# Shaping a nanobody against a pyrin domain-containing protein

The target is a pyrin domain-containing protein from Cyprinoidei, possibly a single domain of it. The site is largely helical, with hydrophobic side chains alongside charged and polar ones. Every structure and outcome here is computed, and none comes from measurement.

Target sequence: MGIFSLILLVNSLKELLEAELKEFQWHLQKDHECISKSDMEKQNRVKTVDKIMACFRPEEAVKITVDILRKMNQNNLAEQLENKHKKGNV

Starting nanobody: EVQLVESGGGVVQPGGSLRLSCAASGFTLSDYLMAWYRQAAGIERELIASIYGEYTRAYVDSVKGRFTISRDNSENTMYLQMNSLRAEDTGLYYCARLSDYSPYFDYWGQGTLVTVSS

Folding the sequences together gives this model.
């Protein structure tokens, strides 16, 4: 159930450059009260995923990630993630 | 050089328990998504459990509530505690590391055999 969503999330965040990860983290903490600004301060990809999975169900985590990627104009990555999630592929 | 070595497999009766170990060398286990796969005869490998970061653990439904993935960072070792074992849990169990550079698992152990029989 959630194990494939976790792998998809991890693989998608690997595609972000460091500056893009910072932008992702900013949207994450701005859009969702479960995640605070201090939660994201100087956090790497691993801890970012850890916080997302603590706050959201796995399928919600993927949808939230797609939404943020689109806000960042990472539309190809967002579409790839959404398509893989729909197909259940990892 | 990266190596993964599984141990702890054996023969148990249905309802029994086993604890598998995956000793990692050449990398820090806690930096990666790590997974357990199993393979029964004539079937493709099945992803069954994963561990990532400090808190994130995930399982397929067939093992949820019975199996627990864990990690000891001081020993650089991952574990799979298997309780309430069933005949369908019989298979070769592998640990694997998710690549930092691709969407695939790049290193695998050689596997440890678990046999559940009456």
């Amino acid at each position: 159930m959630g194990i494939f969503s976790l792998i998809l999330l991890v693989n998608s965040l690997k595609e972000l450059l460091e500056a893009e990860l910072k932008e992702f983290q900013w949207h994450l903490q701005k859009d969702h009260e479960c995640i605070s600004k201090s939660d994201m301060e100087k956090q790497n990809r691993v801890k970012t995923v850890d916080k997302i999975m603590a706050c959201f169900r796995p399928e919600e985590a993927v949808k939230i990630t797609v939404d943020i990627l689109r806000k960042m104009n990472q539309n190809n990555l967002a579409e790839q993630l959404e398509n893989k999630h729909k197909k259940g592929n990892v | 050089e990266v190596q993964l070595v599984e141990s702890g497999g054996g023969v148990v009766q249905p309802g029994g328990s086993l604890r598998l170990s995956c000793a990692a060398s050449g990398f820090t286990l806690s930096d990666y998504l790590m997974a357990w796969y199993r393979q029964a005869a004539g079937i493709e490998r099945e992803l069954i459990a994963s561990i990532y970061g400090e808190y994130t653990r995930a399982y397929v439904d067939s093992v949820k509530g019975r199996f627990t993935i864990s990690r000891d960072n001081s020993e650089n070792t991952m574990y799979l505690q298997m309780n309430s074992l069933r005949a369908e849990d019989t298979g070769l169990y592998y640990c694997a590391r998710l690549s930092d550079y691709s969407p695939y698992f790049d290193y695998w152990g050689q596997g440890t055999l678990v046999t559940v029989s009456s």

Residues are numbered sequentially along each chain, not by an antibody scheme. The binder's CDR1 loop meets target L6, I7 and V10, CDR2 gathers around target D50, and CDR3 reaches target I7, N11 and K14. Each candidate makes its swaps in the baseline, the best binder so far.

## CDR2 and its surroundings

The first candidate is E54→A + A58→L. Binder E54 makes a backbone hydrogen bond to target D50 while holding a like charge near it, and binder A58 rests on target I3. The pair is predicted to be neutral, so the baseline stays. Alanine keeps the bond without the repulsion, and leucine reaches target G2, I3 and L6. Contacts elsewhere both come and go, perhaps offsetting these apparent gains.

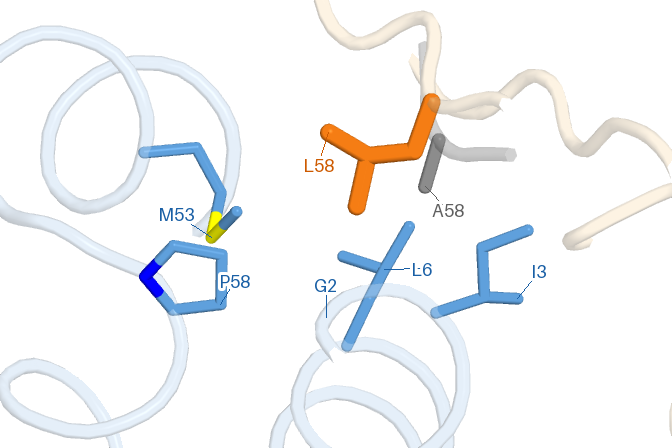
A58→L beside target G2, I3, L6 and M53, with the old side chain gray, the new one orange and target residues blue. Only one of the repeated predictions is pictured each time, with dashes for its possible hydrogen bonds; the description keeps to bonds found in a majority of the models.

Y55→G removes a ring that lies against target D50, at a position whose backbone also bonds to that aspartate. Computed binding goes down sharply. Glycine holds no steady contact, and binder T56 loses its own backbone bond to D50. The tyrosine probably helps hold the loop in its bonding shape.

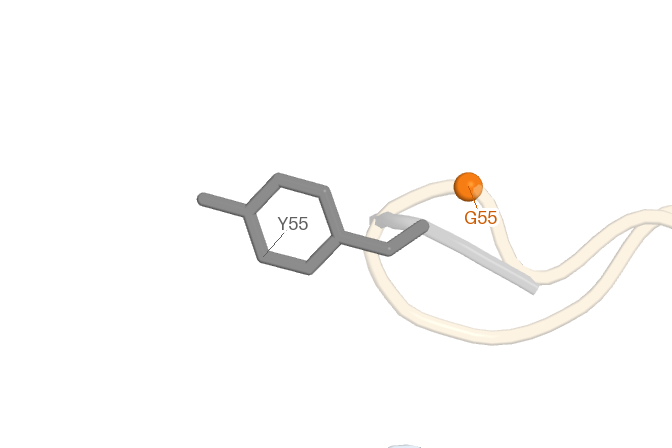
Y55→G, with the old binder superimposed on the new pose.

G53→F + Y55→K replaces the same tyrosine along with a glycine that only grazes target V46 and D50. This candidate ranks far worse. It cannot be placed reliably on the target, so there are no contacts to interpret, and neither swap can be blamed alone.

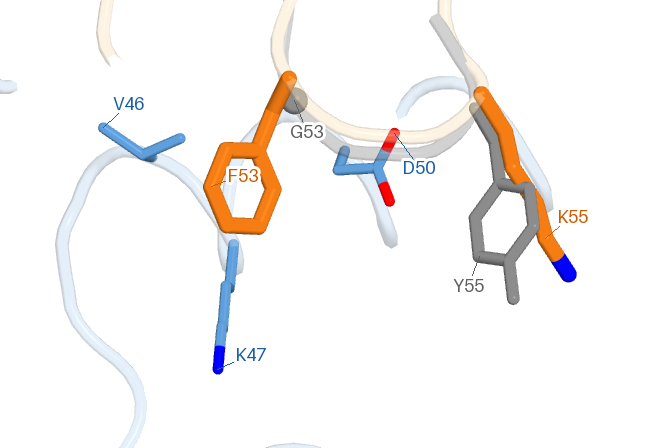
G53→F + Y55→K with target V46, K47 and D50.

## The hydrophobic face

Binder F105, in CDR3, leans on target I7. The swap F105→I is predicted to weaken binding greatly. No dependable pose emerges, which leaves the cause uncertain, though a branched aliphatic group may be unable to supply the ring's broad surface.

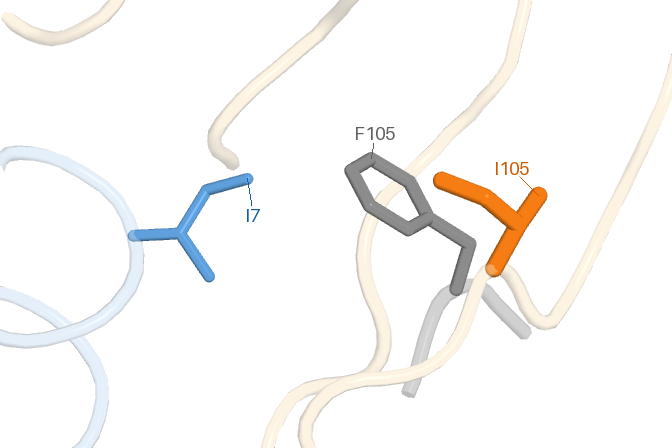
F105→I beside target I7.

Y52→I exchanges a CDR2 tyrosine that touches target L6, V10, V46 and V49. It ranks better and becomes the baseline. Isoleucine contacts target L6, V46, V49 and D50. Binder L98 now covers target V10, binder Y55 reaches target A54, and the charge of binder E54 no longer sits close to D50. A compact hydrophobic residue seems to let its neighbours settle more comfortably.

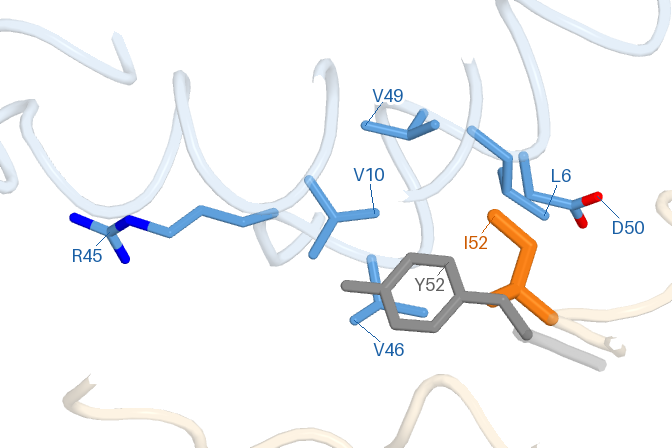
Y52→I among target L6, V10, V46, V49 and D50.

In L33→F + A58→L, the original CDR1 leucine lies against target L6, I7 and V10, and the alanine against target I3. Computed binding goes up, and both swaps are carried forward. Binder F33 covers target L6 and I7, while binder L58 spans target I3 and L6. Larger side chains plausibly bury this helix more fully, although the pair's contributions cannot be separated.

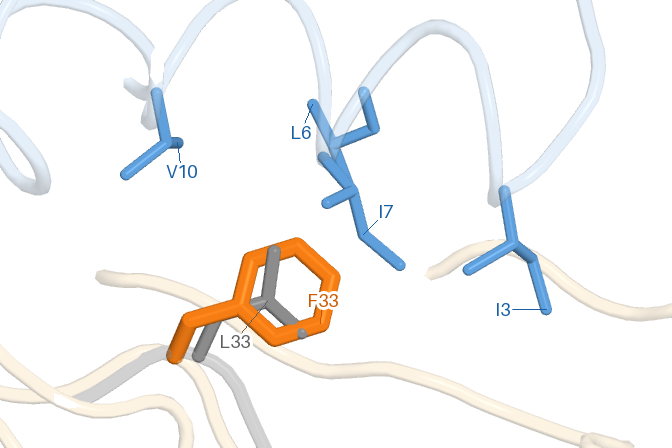
L33→F with target I3, L6, I7 and V10.

## The loops facing target D50 and K14

Y55→R alters the tyrosine that now rests on target D50 and A54. The swap is computed to be strongly unfavorable. Arginine retains the backbone bond and the A54 contact, but brings positive charge close to target K51. Repulsion may contribute, yet glycine also fares badly here, suggesting that the ring itself matters.

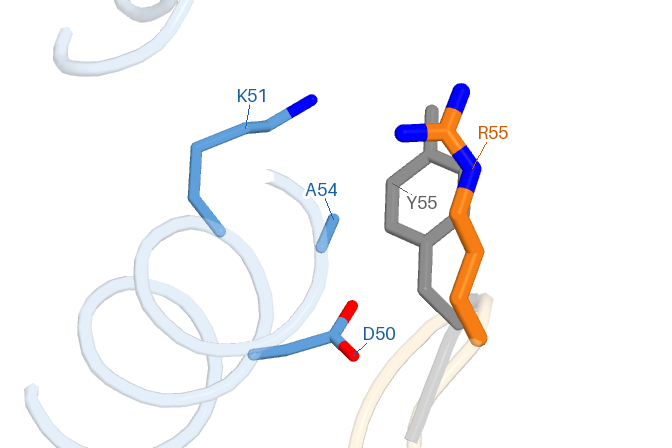
Y55→R near target D50, K51 and A54.

I52→T + D100→Y changes the isoleucine against target V46, V49 and D50, plus a CDR3 aspartate that skims target K14. The candidate ranks far below the baseline. Both new residues make only glancing contacts, and the backbone bonds from binder D31 to target N44 and binder P103 to target N11 disappear. Threonine may be too small and polar, though the tyrosine could share responsibility.

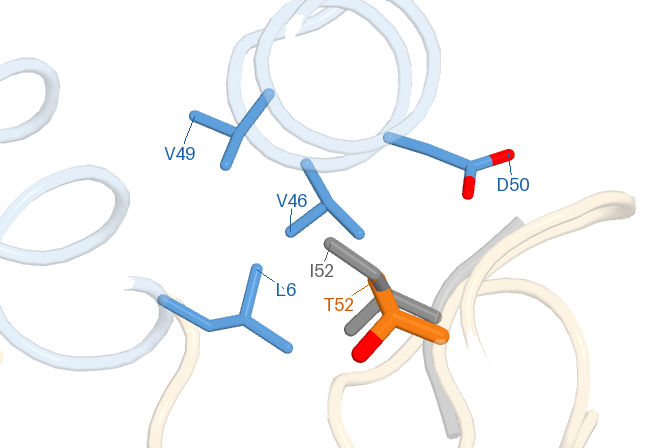
I52→T with target L6, V46, V49 and D50.

I52→Y + E54→H replaces that isoleucine and the glutamate whose backbone bonds to target D50. Together they are predicted to be highly deleterious. Histidine keeps the bond, and tyrosine touches target V10, V46 and V49, but binder D31 loses its links to target N44 and K47. This fits the earlier preference for isoleucine, without excluding a cost from histidine.

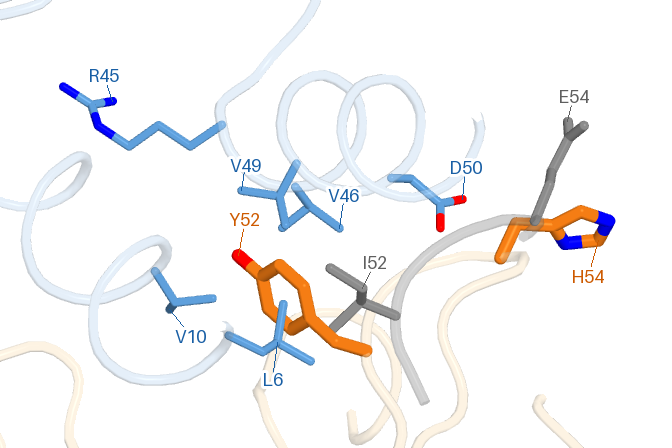
I52→Y + E54→H beside target L6, V10, V46, V49 and D50.

S99→G + D100→E acts on CDR3, where the serine makes a backbone bond to target K14 and the aspartate brushes it. The pair is predicted to strengthen binding and joins the baseline. Glycine preserves the bond, and glutamate still makes little contact. Elsewhere, binder I52 regains target L6 and binder L98 adds target I7, so a subtle adjustment of the fit is a likelier explanation than a new charge pair.

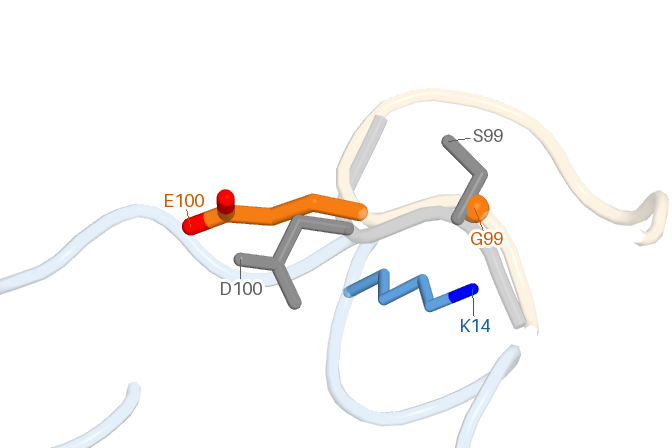
S99→G + D100→E next to target K14.

## The rim and the neighbouring hydrophobic contacts

Consider D31→E + Y59→E. Binder D31 has a backbone bond to target N44 and a salt bridge with target K47, while binder Y59 scarcely meets target I3. Computed binding goes down. E31 keeps both interactions and adds a hydrogen bond to N44, and E59 remains peripheral. The contacts do not explain the decline.

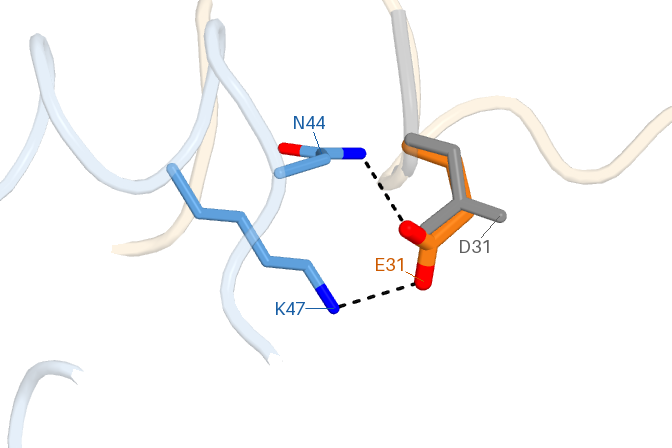
D31→E with target N44 and K47.

Y32→L + I52→L swaps a tyrosine at the edge of target V46 and the isoleucine touching target L6, V46, V49 and D50. This combination ranks worse. Binder L32 stays marginal, binder L52 trades target D50 for V10, and binder D31 loses both polar links. Side-chain branching at 52 may matter, but that swap is not isolated here.

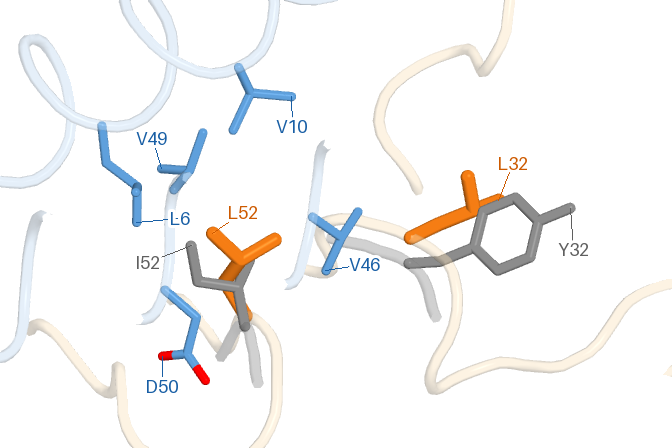
Y32→L + I52→L among target L6, V10, V46, V49 and D50.

L58→N puts an amide where leucine covers target I3 and L6. The change is computed to be unfavorable. Asparagine touches the same residues, which suggests a chemical mismatch: a polar group gives up water and gets little back from hydrocarbon neighbours.

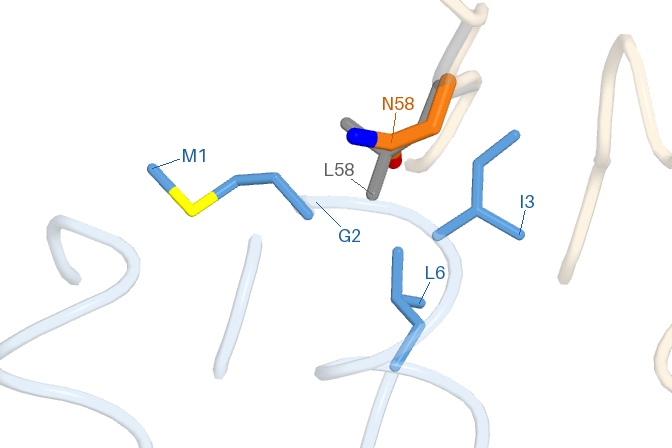
L58→N near target M1, G2, I3 and L6.

I52→Q likewise introduces an amide, where isoleucine meets target L6, V46, V49 and D50. It is predicted to weaken binding. Glutamine keeps L6 and V46 and hydrogen-bonds to the V46 backbone, but gives up V49 and D50. The new bond apparently does not repay the lost packing.

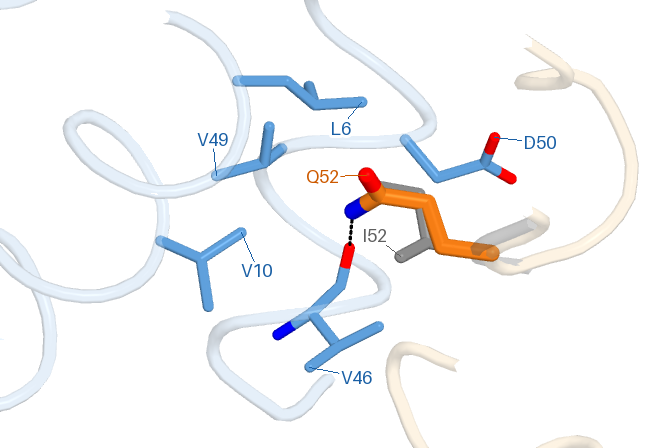
I52→Q with target L6, V10, V46, V49 and D50.

## Along the loop backbones

In Y32→W + S102→D, the tyrosine lightly touches target V46 and the serine bonds through its backbone to target K14. The pair is predicted to be deleterious. Both new residues repeat the old contacts, and the aspartate gains no salt bridge to the lysine. Nothing in these contacts accounts for the loss.

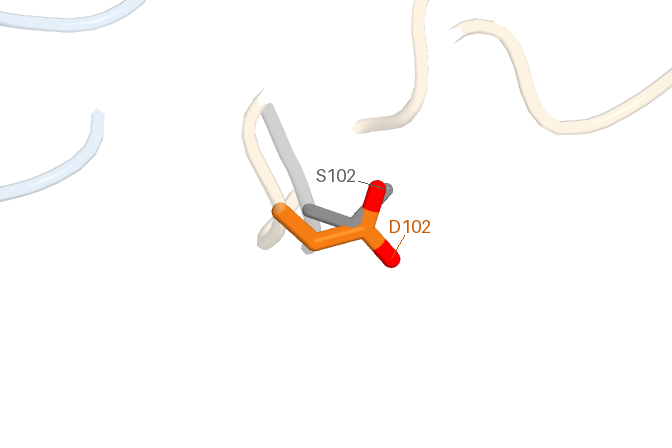
S102→D in the binder's CDR3.

G53→S adds a small side chain where glycine just grazes target V46 and D50. Computed binding falls steeply. Serine hydrogen-bonds to D50, but binder E54 and Y55 lose their backbone bonds to it, and binder I52 leaves target V49. Glycine probably permits a turn or close approach that side chains disturb, consistent with the earlier candidate carrying phenylalanine here.

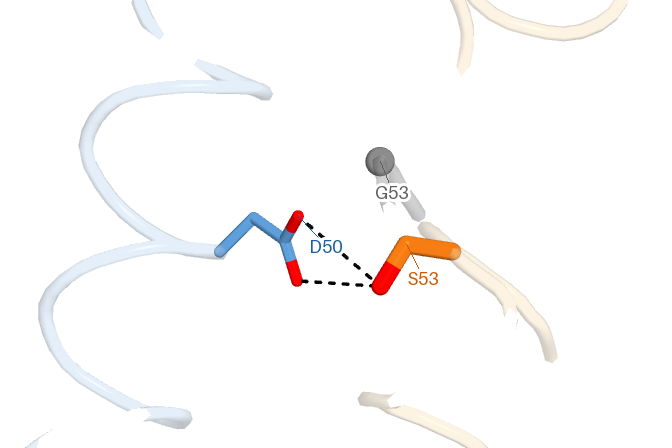
G53→S beside target D50.

## The whole interface

The best design carries L33→F + Y52→I + A58→L + S99→G + D100→E. It ranks far better than the starting nanobody, and its interface is predicted with confidence.

Final nanobody: EVQLVESGGGVVQPGGSLRLSCAASGFTLSDYFMAWYRQAAGIERELIASIIGEYTRLYVDSVKGRFTISRDNSENTMYLQMNSLRAEDTGLYYCARLGEYSPYFDYWGQGTLVTVSS

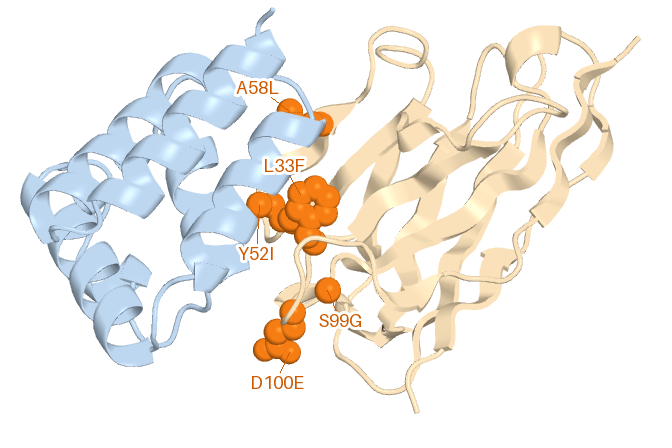
The final complex, with the target pale blue, the binder pale orange and side chains that differ from the start as orange spheres.

The predictions favor a well-fitted hydrophobic cover for target I3, L6, I7, V10, V46 and V49. On the binder, that means compact isoleucine at 52, an aromatic ring at 105, and phenylalanine at 33 together with leucine at 58, supported by L47 and L98.

They also favor preserving the hydrogen bonds to target D50 from the binder's backbone at 54 to 56 and its T56 side chain, with glycine at 53 and tyrosine at 55. At the rim, binder D31 engages target N44 and K47, while the CDR3 backbone at 99, 102 and 103 holds target K14 and N11. Binder G99 and E100 are favored as a pair.

The changes to avoid, according to these predictions, are polar residues at binder 52 or 58, a side chain at 53, positive charge at 55, and loss of the ring at 55 or 105. An extra hydrogen bond is a poor trade when it costs existing packing or backbone bonds.